The target is a helix-turn-helix domain-containing protein from Rhodovulum. Its binding site spans several helices and loops, and the binder is a nanobody.

Target sequence: MTDSYPKPPAHAAPYVDILGSALAVRFLMAFGGAELYWAENPGERSRVVQIVGVDLASALARADLPPRVPLAKPWLAACLAHEGLSVAEIARTLHASDVAVRGWLRKNPYRPSPAMWGDA

Starting nanobody: QVQLQESGGGLVQAGGSLRLSCAASGNLLRFLIVGWYRQAPGKEREFVASIYLNGVTDYADSVKGRFTISRDNAKNTVYLQMNSLKPEDTAVYYCAVRELSGGRSPSESAYWGQGTQVTVSS

Co-folded model of the target and the binder:
Amino acid sequence: MTDSYPKPPAHAAPYVDILGSALAVRFLMAFGGAELYWAENPGERSRVVQIVGVDLASALARADLPPRVPLAKPWLAACLAHEGLSVAEIARTLHASDVAVRGWLRKNPYRPSPAMWGDA
Amino acid sequence: QVQLQESGGGLVQAGGSLRLSCAASGNLLRFLIVGWYRQAPGKEREFVASIYLNGVTDYADSVKGRFTISRDNAKNTVYLQMNSLKPEDTAVYYCAVRELSGGRSPSESAYWGQGTQVTVSS
């Protein structure tokens, strides 16, 4: 378990518990704010399966989650900053402004030793 | 370990076109960012173009309107279409990717190809 990301907020925690941190970040980036049908039939939308795989898509469907997937952009920004992404890269990844990202990171200051993308 | 293989470089006359390819081992959807960089002799490596997991693209000012980055997820390949080439575009072009490491080391999340030479003659 490589779970060194910041602790998720309560509304994102069930997704992290089911998917693990890295895959939960990918899932919430793809579906945050969307309404999903949590049917046991796998044919609701193949996009969930494309991101998390069939087994974890089934686990999500059985977990009695609310139909609306939460927005957790401040937490997502902190996770991406932990990965060494710049403010500009985080903003593009999350469809947000640089100002919003700086605000989120100031309020949730998780910043390990930074490494710059492309310094190879 | 991620392996990247660039192809499509070569010699072309000014005004011509080339299409570079970057084939990745594994699933392209794992990468947050796939980018192209270039380095001319005696110069520092510079950003050219990038494509994000969500499909957003970004370009250096010097190539806007002439270069287009795209991807084909089924082939695990990212492309750089280079039109209206100028001698100033002569460089080794590198593909680079960034993935989620789960919070490990940033050096474990960024990978580079070996490069492909593009030479634009006047």

All structures and binding effects here come from computer prediction, not laboratory measurement. Residues are numbered sequentially along each chain, not by an antibody scheme, and every mutation is in the binder.

## Mutant 1: D58V

What is the predicted binding outcome of D58V in CDR2? A large improvement, making this the running best. Aspartate forms a salt bridge with target R92, whereas valine rests against that residue, and binder R98 gains a hydrogen bond to the backbone of target W117. Arginine's long hydrocarbon stem may suit a nonpolar neighbour here.

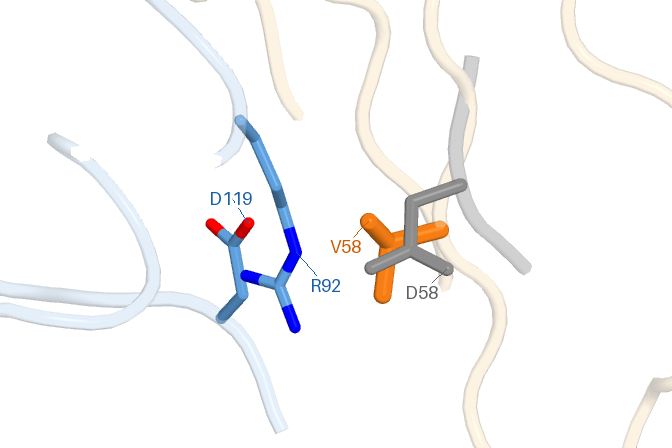
D58V beside target R92 and D119, with the old side chain gray, the new one orange and target residues blue. Dashes in these pictures mark polar contacts in a single prediction; the text counts only contacts that most of the models share.

## Mutant 2: G102T and G103P

Would G102T with G103P in CDR3 give a better binder? No, a far worse one is predicted. Both glycines hydrogen-bond through their backbones to target E83, and G103 also to target S4, while the mutant cannot be placed reliably. The turn may need glycine's flexibility, though neither mutation is tested alone.

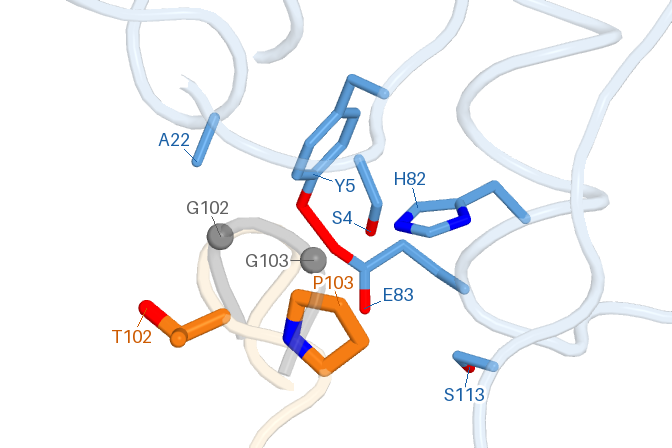
G102T and G103P with target S4, Y5, H82 and E83.

## Mutant 3: I33V and S50G

Should I33V in CDR1 with S50G in CDR2 count as a downgrade from the running best? Yes, a large predicted downgrade. Binder I33 touches target L85, E89 and W117, and binder S50 hydrogen-bonds to target D119. No dependable complex emerges once both are trimmed, perhaps through lost packing, the lost hydroxyl or both.

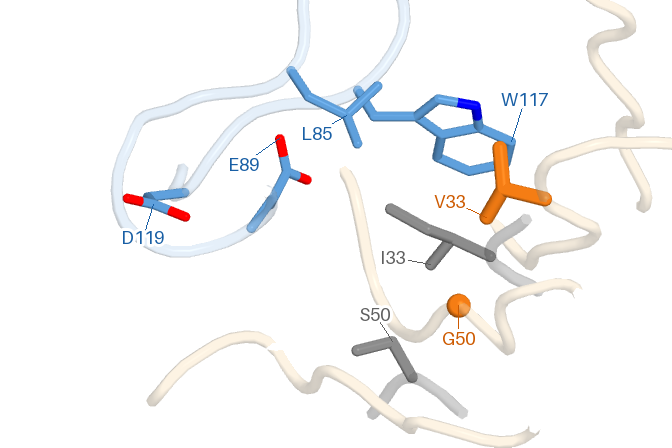
I33V and S50G with target L85, E89, W117 and D119.

## Mutant 4: R98N

True or false: R98N in CDR3 changes binding very little? False; predicted binding deteriorates sharply. Arginine lies against target L85 and W117 and hydrogen-bonds to the latter's backbone. The mutant's placement is uncertain, but asparagine is probably too short to do both jobs.

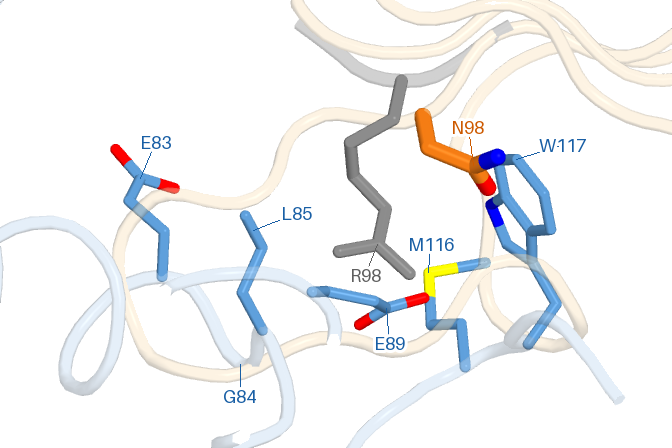
R98N laid onto the earlier pose, with target E83, L85 and W117.

## Mutant 5: L32I and E99Q

In brief, what follows from L32I in CDR1 with E99Q in CDR3? Enhanced predicted binding, and both mutations carry forward. Isoleucine keeps leucine's contact with target L85 but loses target M29, while binder position 99 only grazes target E83 either way. Binder N27 and L29 gain contacts with target Q50, and CDR3 loses contacts with target R26 and S113. These exchanges do not clearly explain the gain or single out either mutation.

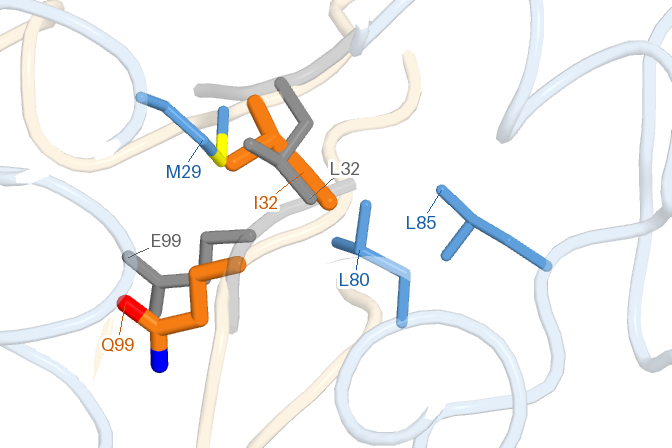
The L32I and E99Q mutant with target M29, L80 and L85.

## Mutant 6: I32S

How does I32S in CDR1 affect affinity? Predicted affinity decreases greatly. Isoleucine sits against target L85, whereas serine yields no trustworthy arrangement. A small polar side chain is probably a poor partner for that leucine.

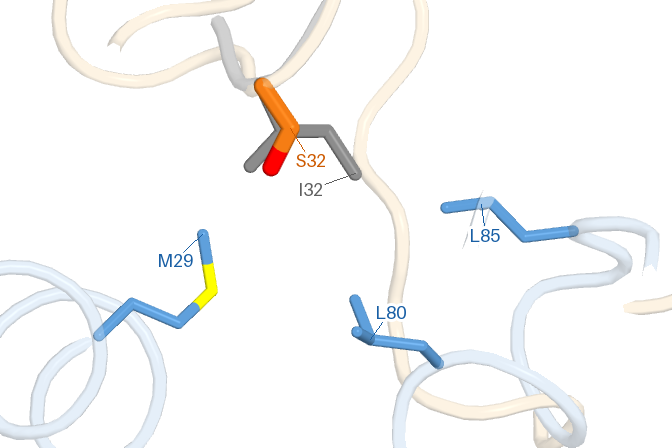
I32S laid onto the earlier pose, with target M29, L80 and L85.

## Mutant 7: V97R

What is the binding outcome of V97R in CDR3? A predicted reduction. Arginine packs against target W117, which valine only brushes, but the binder shifts. CDR1 gains contacts with target R26 and I51 while losing its hydrogen bond to target Q50 and its packing on target L85. The losses seem to outweigh the gains.

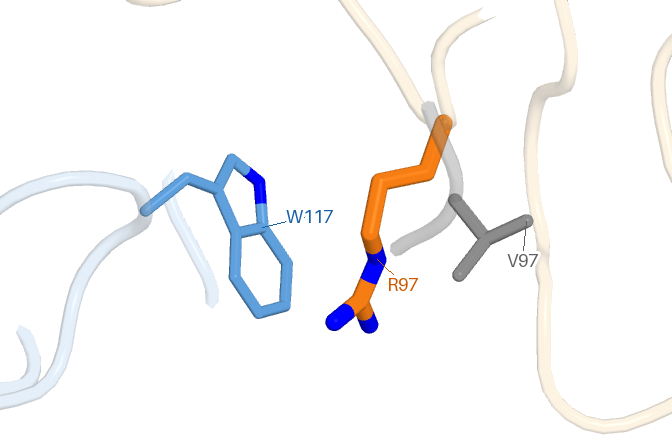
V97R with target W117.

## Mutant 8: Y52E and V56E

Would Y52E with V56E in CDR2 give a better binder? No, the prediction is far worse. Tyrosine contacts target E89, R92 and T93 and hydrogen-bonds to target R92 and D119; valine also leans on R92. The mutant has no reliable pose. Two glutamates might attract the arginine, but they plausibly sacrifice packing and repel the nearby acids.

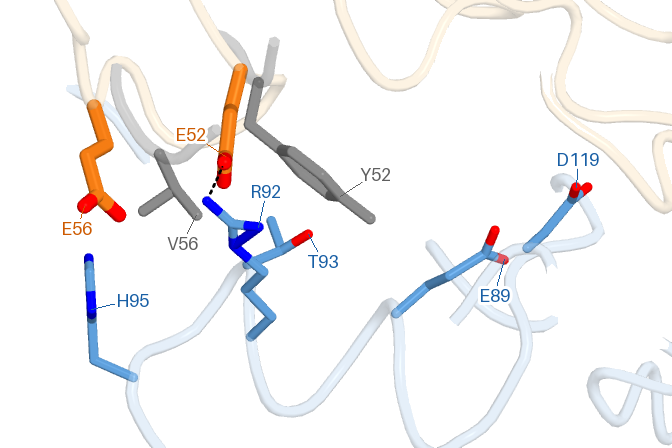
Y52E and V56E with target E89, R92, T93 and D119.

## Mutant 9: R98M

Is R98M in CDR3 a downgrade from the running best? Yes, a steep one in the prediction. Arginine's contacts with target L85 and W117 give way to an uncertain complex. Since polar asparagine and nonpolar methionine both fare badly, this position probably needs arginine's combination of reach, hydrogen bonding and perhaps charge.

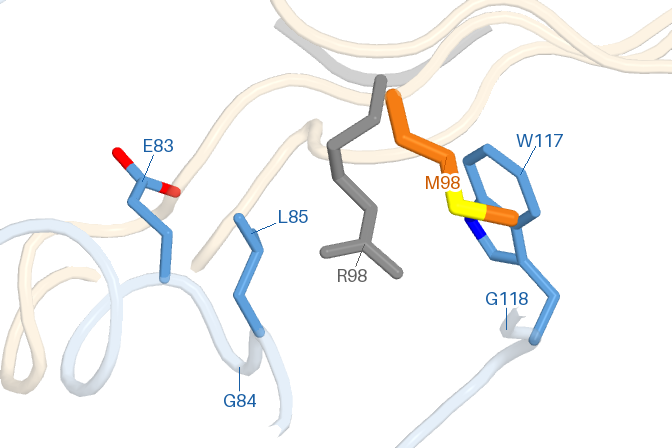
R98M laid onto the earlier pose, with target E83, L85 and W117.

## Mutant 10: I32K and S101N

True or false: I32K in CDR1 with S101N in CDR3 changes binding very little? False; modelled binding deteriorates greatly. Binder I32 meets target L85, and binder S101 hydrogen-bonds to target E83 through both backbone and side chain. The mutant finds no convincing fit. Placing charge against leucine or disturbing those bonds could each be responsible.

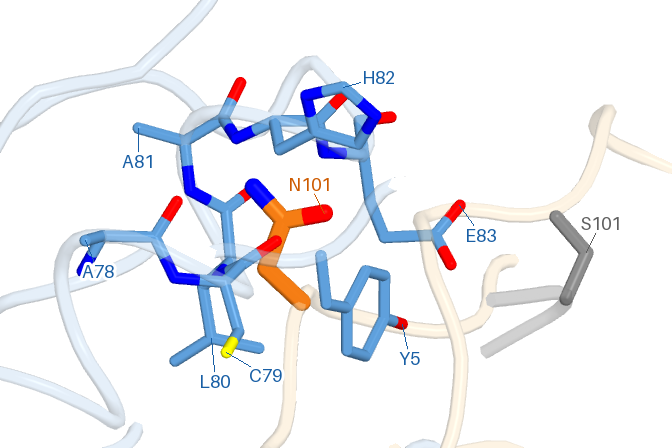
S101N laid onto the earlier pose, with target Y5, H82 and E83.

## Mutant 11: L100I

In brief, what does L100I in CDR3 do? It greatly reduces predicted binding. Leucine nestles against target A22, V25 and E83, whereas isoleucine only skims target R26 and E83. The binder moves, and its S101 loses both hydrogen bonds to target E83. Branching closer to the backbone apparently spoils the fit, despite identical size.

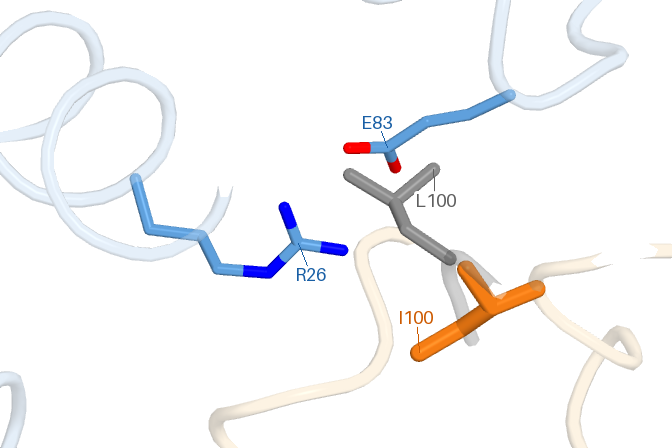
L100I with target R26 and E83, the old binder laid onto the new pose.

## Mutant 12: R30W and S101Y

How do R30W in CDR1 and S101Y in CDR3 affect affinity? Computed affinity decreases. Binder position 30 hardly touches target R26 before or after. Tyrosine trades serine's hydrogen bonds to target E83 for packing and a hydrogen bond with target H82. That may be a poor exchange, although R30W could contribute.

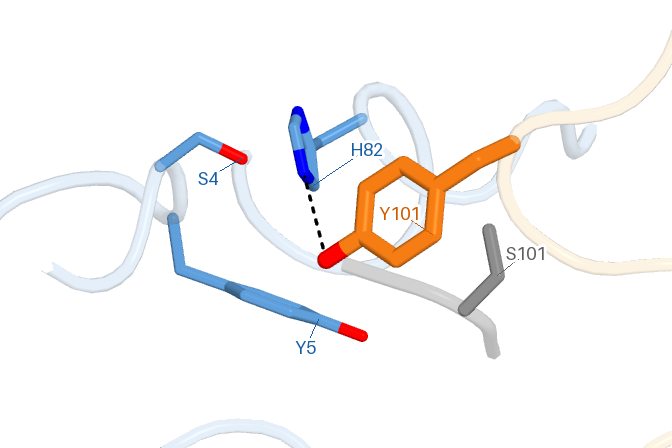
S101Y with target S4, Y5 and H82, the old binder laid onto the new pose.

## Mutant 13: R30S and Y52F

What is the outcome of R30S in CDR1 with Y52F in CDR2? A reduction in predicted binding. Binder position 30 stays peripheral. Phenylalanine preserves the packing against target E89, R92 and T93 but loses the hydrogen bonds to target R92 and D119. This suggests that tyrosine's hydroxyl matters, though its removal is not isolated.

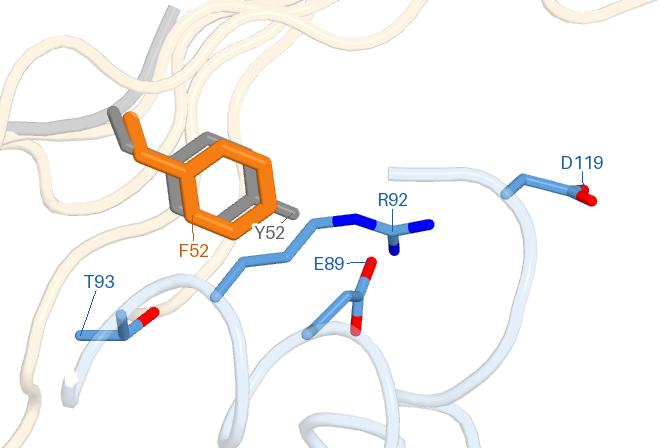
Y52F with target E89, R92, T93 and D119.

## Mutant 14: Y52M

Would Y52M in CDR2 give a better binder? No, a worse one is expected. Of tyrosine's partners, methionine keeps only target T93. The pose changes, and binder N54 loses its hydrogen bond to the backbone of target R92. A flexible chain seems unable to replace the ring and its hydroxyl.

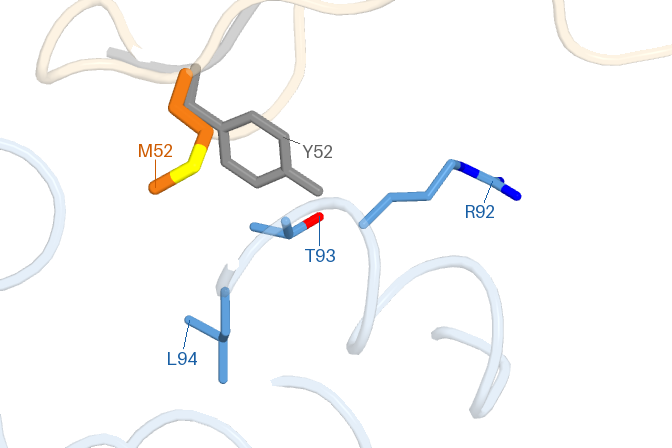
Y52M with target R92, T93 and L94, the old binder laid onto the new pose.

## Mutant 15: L53I and A110L

Is L53I in CDR2 with A110L in CDR3 a downgrade? No, a predicted upgrade, and the new running best. Binder position 53 only grazes target M29 either way. Alanine scarcely reaches target W117, but leucine packs against both it and target M116, and binder framework residues Y37 and F47 gain contacts there too. Fuller coverage of this nonpolar patch is a plausible explanation, though the two mutations are not separated.

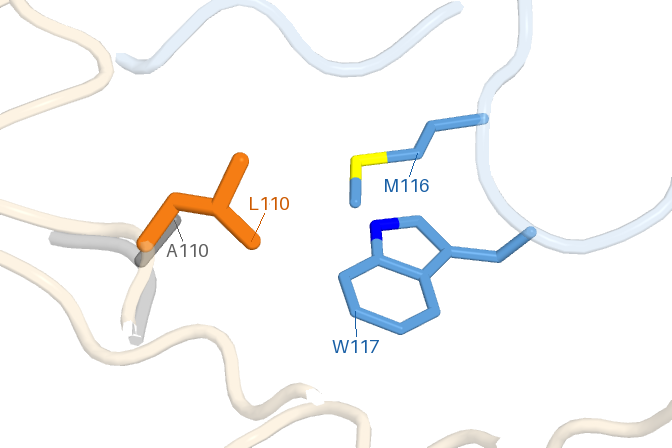
A110L with target M116 and W117.

## Mutant 16: R30Q and L100S

True or false: R30Q in CDR1 with L100S in CDR3 changes binding very little? False; predicted binding deteriorates sharply. Binder Q30 gains a backbone hydrogen bond to target R26, but serine gives up leucine's packing against target V25, R26 and E83, and the binder shifts. Taken with L100I, this suggests that leucine's shape matters, without ruling out an effect of R30Q.

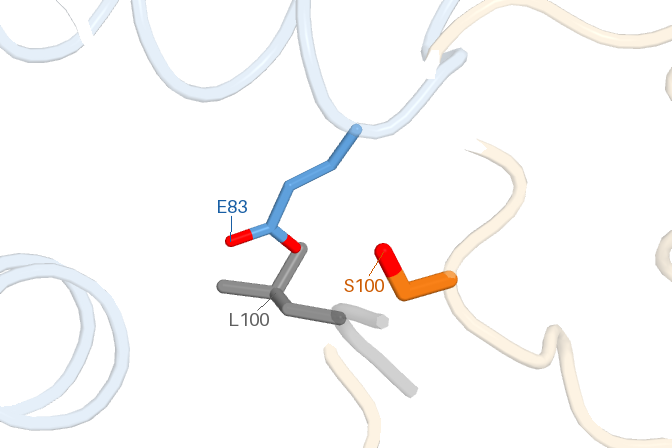
L100S with target E83, the old binder laid onto the new pose.

## What the predictions favor

The overall best is mutant 15, carrying L32I, L53I, D58V, E99Q and A110L. It is predicted to bind far better than the start, with moderate confidence in its interface.

Final nanobody: QVQLQESGGGLVQAGGSLRLSCAASGNLLRFIIVGWYRQAPGKEREFVASIYINGVTVYADSVKGRFTISRDNAKNTVYLQMNSLKPEDTAVYYCAVRQLSGGRSPSESLYWGQGTQVTVSS

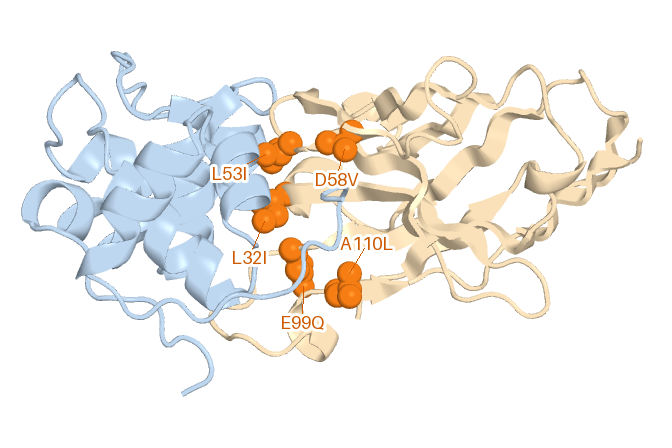
The final complex, with the target pale blue, the binder pale orange and side chains that differ from the start as orange spheres.

The predictions favor nonpolar cover for target L85, M116 and W117, supplied by binder I32, I33, L110 and the framework aromatics, alongside arginine at 98 for packing and hydrogen bonding. Around target R92, they favor tyrosine at binder position 52 and valine over aspartate at 58, with binder N54 and V56 adding contacts. Near target E83, they favor leucine at binder position 100, followed by a small, flexible serine-glycine-glycine turn.

They disfavor polar or charged side chains at binder position 32, arginine at 97, paired glutamates at 52 and 56, trimming 33 and 50 together, and a bulkier or stiffer turn. Every replacement tried for binder Y52, R98 or L100 comes with weaker predicted binding, even one as conservative as leucine to isoleucine.